# Fitting a minibinder to an Acinetobacter DUF3060 protein

How can a small helical protein grip a surface that mixes oily and charged groups? This site, on a DUF3060 domain-containing protein from Acinetobacter, combines β-strands with loops rich in proline and aspartate. A binder has to cover nonpolar patches without stranding charges away from water.

Target sequence: MYKNFIPSLLLITVLASPTLYADTEFTRAEIFVNSPDTVASYDCEGRNVTVRGPDSRLTLKGNCPVVNVIAPDCTIHVDAVNKIQISGPKSKVYYKRSLHPSRFVQVKSFGPNSAAYQVR

Starting binder, 70 residues: QLTLEELRQKMQDYMAQLAYYYFGNGNGNANEYPAAAAAANLSPEEMKKKKEELTKKYKKYYKLYKKAKA

Here is the predicted structure of the unmutated complex.
């Protein structure tokens, strides 16, 4: 007569604690680019994008309904967008097309030398 | 004496607050602005003064941030 031994190994799952200002956060509806000096390309997949990292160089592919730049010195290329807001100096957004049938893109900015431009 | 990251955070915080007054309660983190939520009742003159104060503050920390990063 023998007993089945089930070794009880307590698995300590080490979750990597996100540091304050995790690089890029993805939710169902949002992309948050938090780190300075981010050079990256993301597929928006219908998500809004908020850029908080200064000196970032981003390529945003696909459908990005809202691009909200709260950072200086960024250069952002975006495929398709409805609204662009820029809250920082020297940040530029270059967009290809509007997501809206009217082909309108709402652009608002208040930092010096910040603007959005339509490109081919 | 503030670190580079602390300067960046203050600059961004003031930029985000200022974005509320320029763009309204859009896609930003307006829930992080208790004073801005109360400011929904500001007169046009009060709103102009608040924009001016926030502009001075973000420019101060932007200058300090750029100097510290260089």

All structures and outcomes here are model predictions, and experiments might show different effects on binding. Each mutant is built on the working design, the best so far, and compared with it. Swaps are always in the binder.

## 1. E5→A/Y65→F

Binder E5, in helix 1, touches target Y21, while Y65, in helix 3, rests on target P54. What does removing a carboxylate and a hydroxyl do?

The mutant ranks far worse. No reliable pose emerges, so contacts cannot explain the loss.

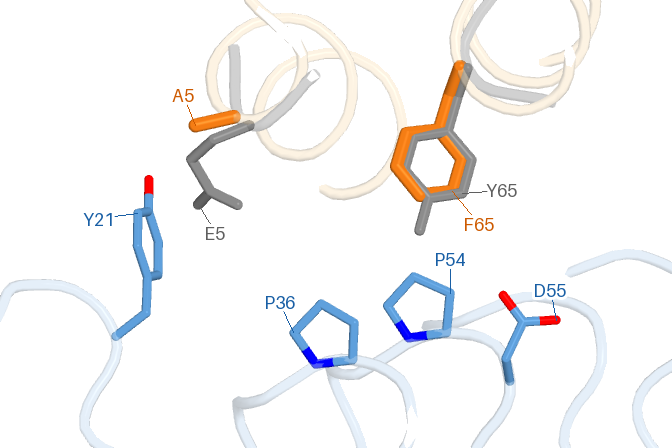
E5→A/Y65→F overlaid on the earlier pose near target Y21, P36, P54 and D55, with old side chains gray, new ones orange and target residues blue. In every panel, a dashed line is a polar contact in that particular model; only those that persist from model to model count as bonds in the text.

## 2. Q9→R/Y22→K

In helix 1, Q9 has no steady partner and Y22 lies against target F110. How do positive charges fare here?

They come out far behind in the prediction. The pose shifts, R9 finds no lasting partner, and binder M15 leaves target P72. K22 still reaches F110, but a flexible lysine probably covers that ring less well than tyrosine.

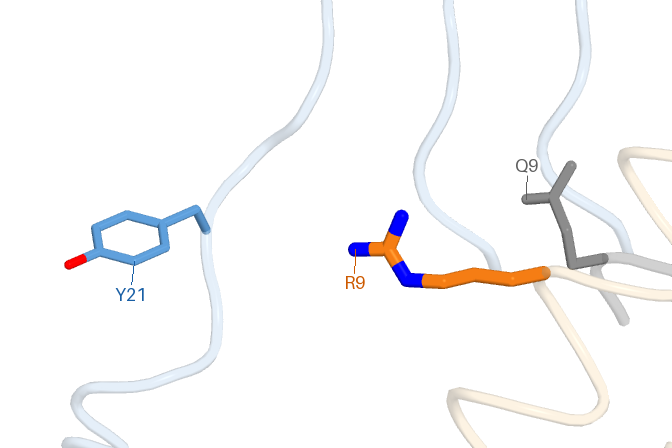
Q9→R, shown with target Y21.

## 3. Q12→I/N27→P

Q12, in helix 1, touches target R52, and loop residue N27 has no regular contact. What happens when both amides become nonpolar?

The modelled interaction gets stronger, and this mutant becomes the working design. I12 spans target R52, I70 and A71, while P27 meets I70. Binder N25 gains a hydrogen bond to target Q85, though M15 leaves I70. Better nonpolar coverage probably helps, but neither swap is isolated.

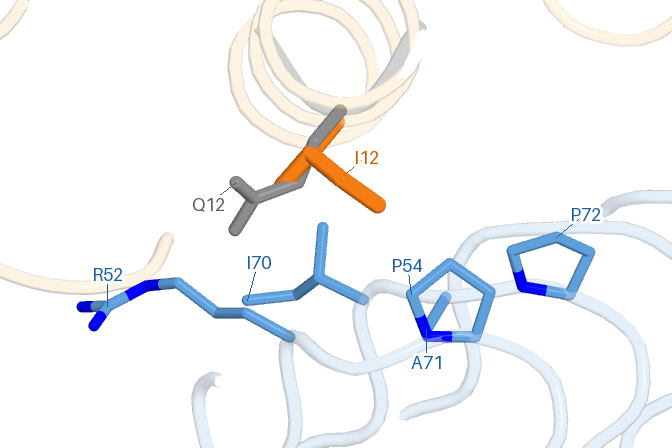
Q12→I beside target R52, P54, I70, A71 and P72.

## 4. I12→Q/K66→E

I12 covers target R52, I70 and A71, and K66, in helix 3, forms a salt bridge with target D73. What follows from restoring glutamine and reversing the charge?

The pair is computed to be strongly unfavorable. Q12 retains only R52, E66 sits near the like-charged D73, and binder Y62 loses its hydrogen bond to that aspartate. Repulsion likely compounds the lost packing.

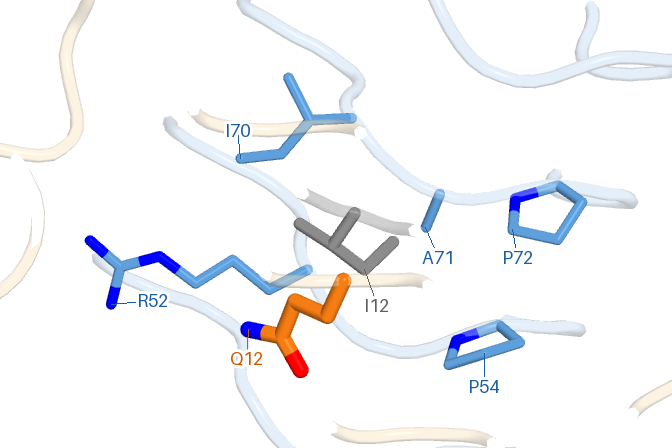
I12→Q beside target R52, P54, I70, A71 and P72.

## 5. Y22→N/K69→L

Y22 leans on target F110, and K69, in helix 3, pairs with target D37 and D55. How do asparagine and leucine compare?

This mutant scores below the working design. N22 still touches F110, but binder L18 no longer does, and L69 merely grazes D55. Leucine cannot form salt bridges, so lost charge pairing plausibly contributes, along with thinner coverage of F110.

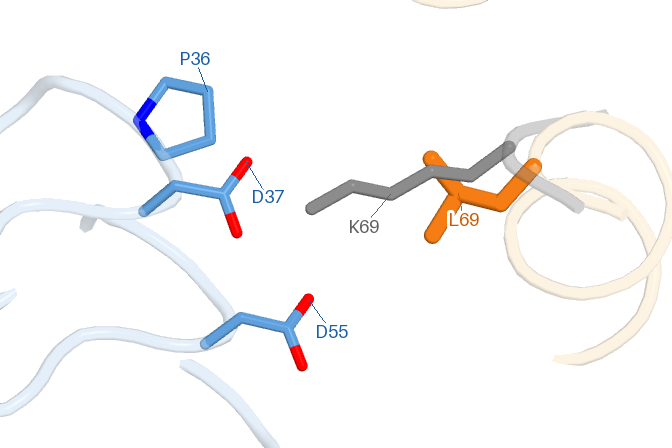
K69→L near target P36, D37 and D55.

## 6. F23→A/Y65→Q

F23, in helix 1, lies across the target strands around Q85, I86 and K108 and reaches F110. Y65 sits on target P54. What if both rings go?

The modelled interaction gets much weaker, and the binder adopts a different pose. A23 touches only F110, while Q65 hydrogen-bonds to the backbone of target Y21. The rings may have held the original orientation.

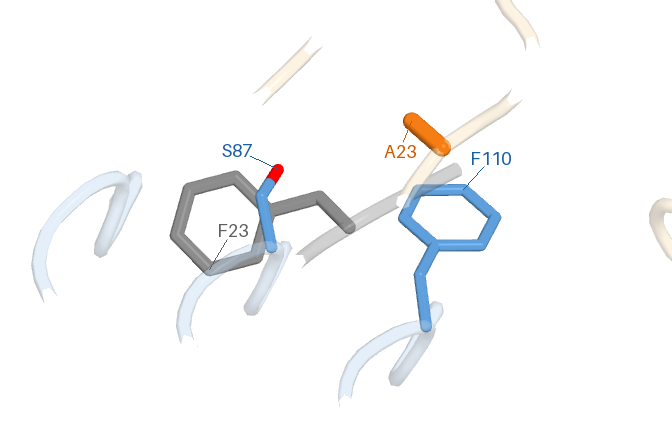
F23→A near target S87 and F110, with the old binder overlaid on the new pose.

## 7. A16→D/G26→I

A16, in helix 1, only brushes target I70, and loop residue G26 hardly reaches target N68. What do larger side chains do here?

The mutant comes out ahead in the prediction and becomes the working design. D16 forms a salt bridge with target R52, and I26 settles on N68 and I70. Binder M15 trades target P72 and G88 for I70 and F110, A19 also reaches F110, and I12 leaves I70. The charge pair and the added packing could both contribute.

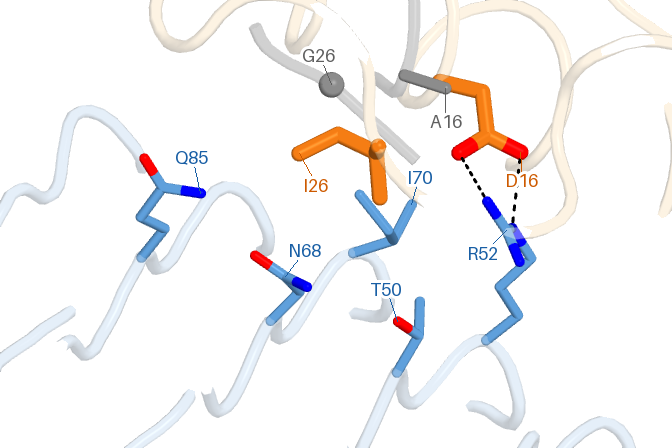
A16→D/G26→I among target T50, R52, N68, I70 and Q85.

## 8. M15→Q/F23→I

M15, in helix 1, now touches target I70, S87 and F110, while F23 covers target Q85, I86, K108 and F110. Can an amide and a branched chain fill these roles?

The mutant scores far below the working design and has no dependable pose. Glutamine may be too polar or isoleucine too compact, but there are no contacts to check.

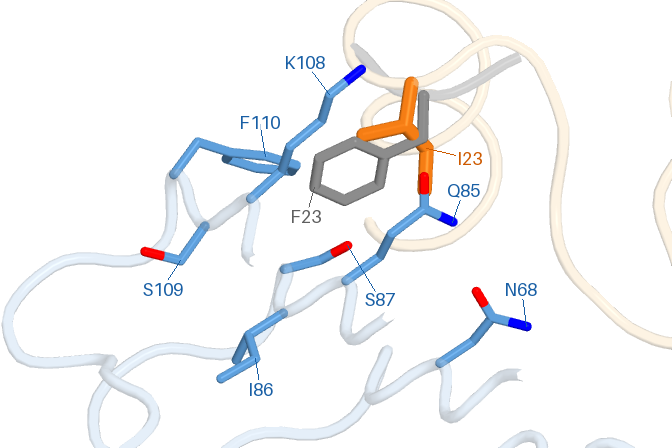
F23→I overlaid on the earlier pose near target N68, Q85, I86, S87, K108, S109 and F110.

## 9. L18→I/A19→I

L18 and A19, neighbors in helix 1, both meet target F110. How does isoleucine suit them?

The pair ranks much worse, and the binder's placement becomes uncertain. Isoleucine branches close to the backbone, so crowding or a less stable helix is possible, though no contacts confirm either.

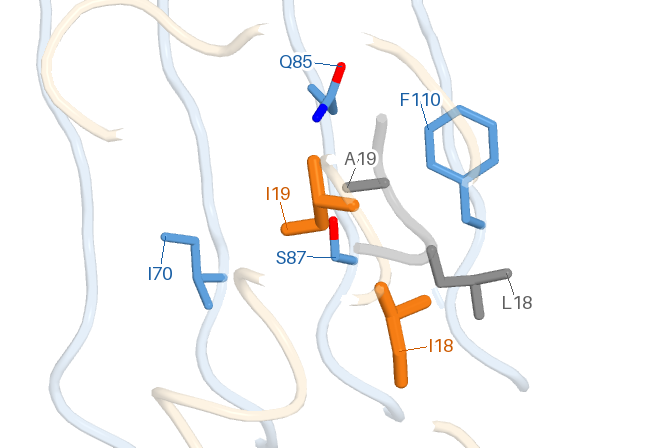
L18→I/A19→I near target I70, Q85, S87 and F110.

## 10. F23→N/Y58→I

F23 spans the target strands, and Y58, in helix 3, rests on target P89. What happens with smaller replacements?

They are computed to be highly unfavorable. The pose shifts, N23 keeps only target Q85, now with a hydrogen bond, and I58 has no stable partner. Binder R8 gains polar contacts, including a salt bridge to target D23, but these apparently cannot replace the aromatic packing.

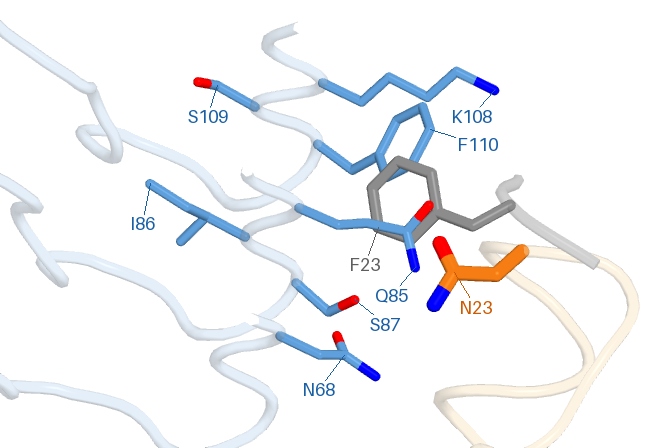
F23→N beside target N68, Q85, I86, S87, K108, S109 and F110.

## 11. I12→Q/M15→S

I12 touches target R52 and A71, and M15 reaches target I70, S87 and F110. What if this face of helix 1 turns polar?

The modelled interaction gets weaker. Q12 keeps only R52, S15 hydrogen-bonds to the I70 backbone, and binder L18 and A19 both leave F110. The new bond seems a poor trade for nonpolar coverage.

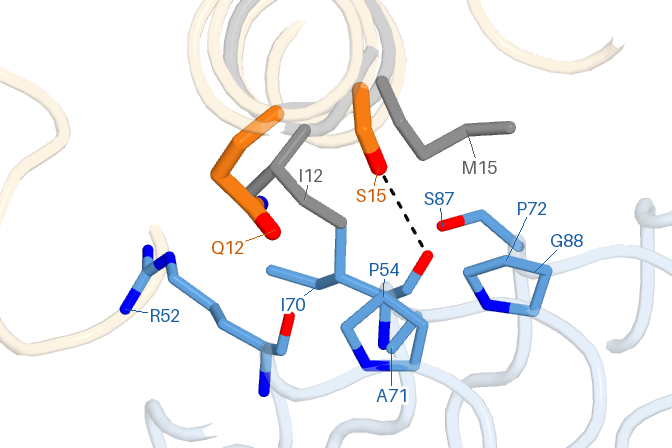
I12→Q/M15→S among target R52, P54, I70, A71, P72, S87 and G88.

## 12. R8→I/L18→I

R8, in helix 1, lies against target P36 and P54, while L18 meets target F110. What does isoleucine do at these positions?

The mutant falls far behind in the prediction. I8 reaches only P36. I18 keeps F110, but binder M15 and A19 lose it, and Y62 leaves target P89. Arginine's reach and leucine's shape may both help seat the helix.

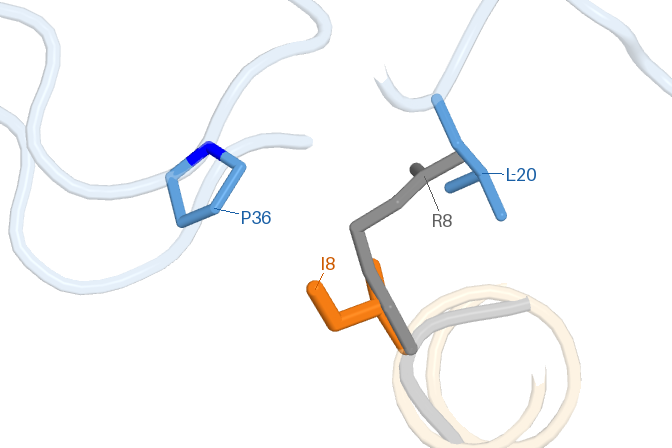
R8→I near target L20 and P36, with the old binder overlaid on the new pose.

## 13. Y62→F/K69→N

Y62, in helix 3, covers target P72 and P89 and hydrogen-bonds to target D73. K69 pairs with target D37 and D55. How much do the hydroxyl and the charge matter?

Without them the binder ranks far worse and finds no trustworthy pose. Both swaps remove groups that pair with aspartates, a plausible cause, although their shares cannot be separated.

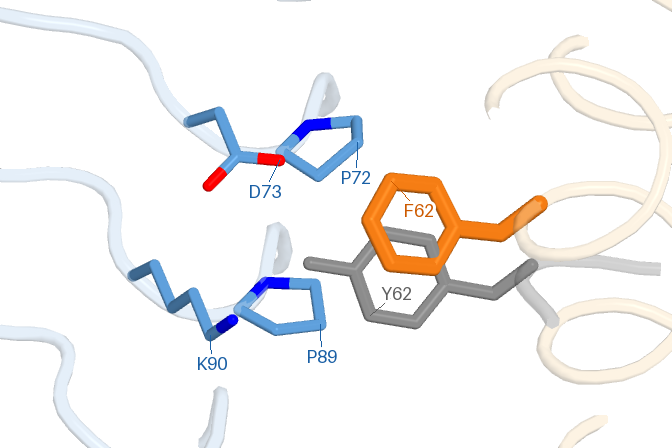
Y62→F beside target P72, D73, P89 and K90.

## 14. Y58→T/Y65→M

Y58 and Y65 rest on target P89 and P54, respectively. Can non-aromatic side chains do the same job?

The swaps are computed to be unfavorable. Neither T58 nor M65 holds a steady contact, and binder M15 moves from target S87 and F110 to P72 and P89. Flat aromatic faces often fit well against proline, which may explain the preference.

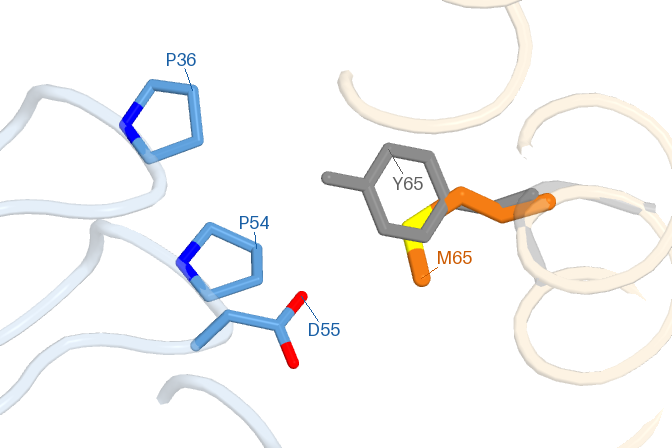
Y65→M near target P36, P54 and D55.

## 15. R8→D/F23→Y

R8 touches target P36 and P54, and F23 covers the strand patch around target I86. What do a reversed charge and an added hydroxyl bring?

The mutant scores far below the working design. In a shifted pose, D8 touches target Y21 instead of the prolines. Y23 hydrogen-bonds to the I86 backbone and touches target S87 and F110, but loses Q85 and K108. Aspartate may be too short, or repelled by target D37 and D55, so tyrosine's own effect is unclear.

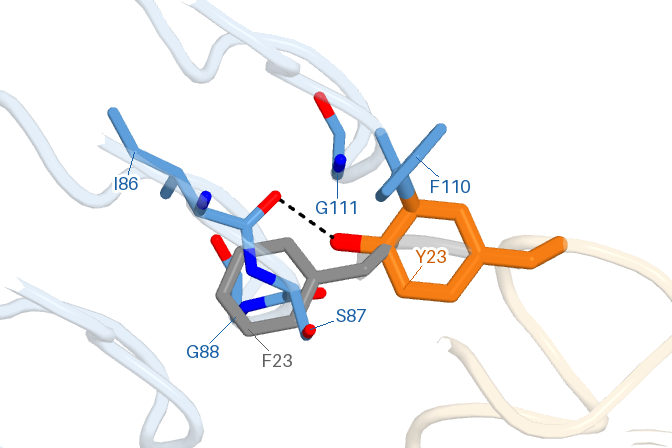
F23→Y near target I86, S87, G88, F110 and G111, with the old binder overlaid on the new pose.

## 16. Y22→G/N29→Y

Y22 lies on target F110, while loop residue N29 just skims target R52. What happens when the tyrosine moves from helix to loop?

The prediction puts this mutant far behind, with no credible pose to inspect. Glycine offers F110 no side chain and may loosen helix 1, while the role of Y29 remains unknown.

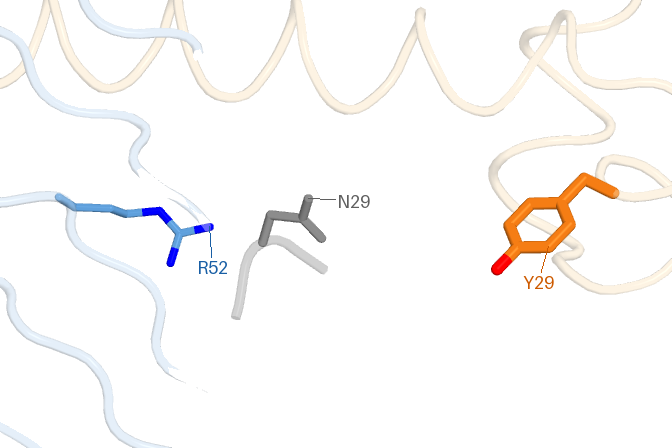
N29→Y overlaid on the earlier pose near target R52.

## What this target wants

The best design is mutant 7, carrying Q12→I/A16→D/G26→I/N27→P. It ranks far better than the start, and its predicted interface is confident.

Final binder: QLTLEELRQKMIDYMDQLAYYYFGNIPGNANEYPAAAAAANLSPEEMKKKKEELTKKYKKYYKLYKKAKA

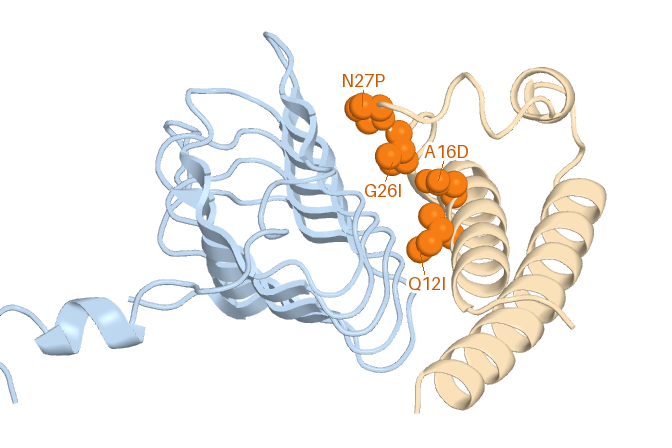
The final complex, with the target pale blue, the binder pale orange and side chains that differ from the start as orange spheres.

The predictions favor a largely nonpolar face on helix 1: binder M11 on target P54 and P72, I12 on target R52 and A71, and M15, L18, A19 and Y22 around target F110. Binder F23 supplies a broad ring for the neighboring strands. In the loop, nonpolar I26 covers target N68 and I70, and P27 now meets target E30 and F32.

Target prolines appear to suit long or flat partners, namely binder R8, Y58, Y62 and Y65. Charges are best matched, with binder D16 against target R52, K66 and K69 against the target's D37, D55 and D73 cluster, and the Y62 hydroxyl toward D73.

Because swaps come in pairs, individual preferences remain inferences. The predictions argue against removing the aromatic rings, putting polar residues at binder positions 12 and 15 or isoleucine at 18 and 19, and neutralizing or reversing the lysines that face the target's aspartates.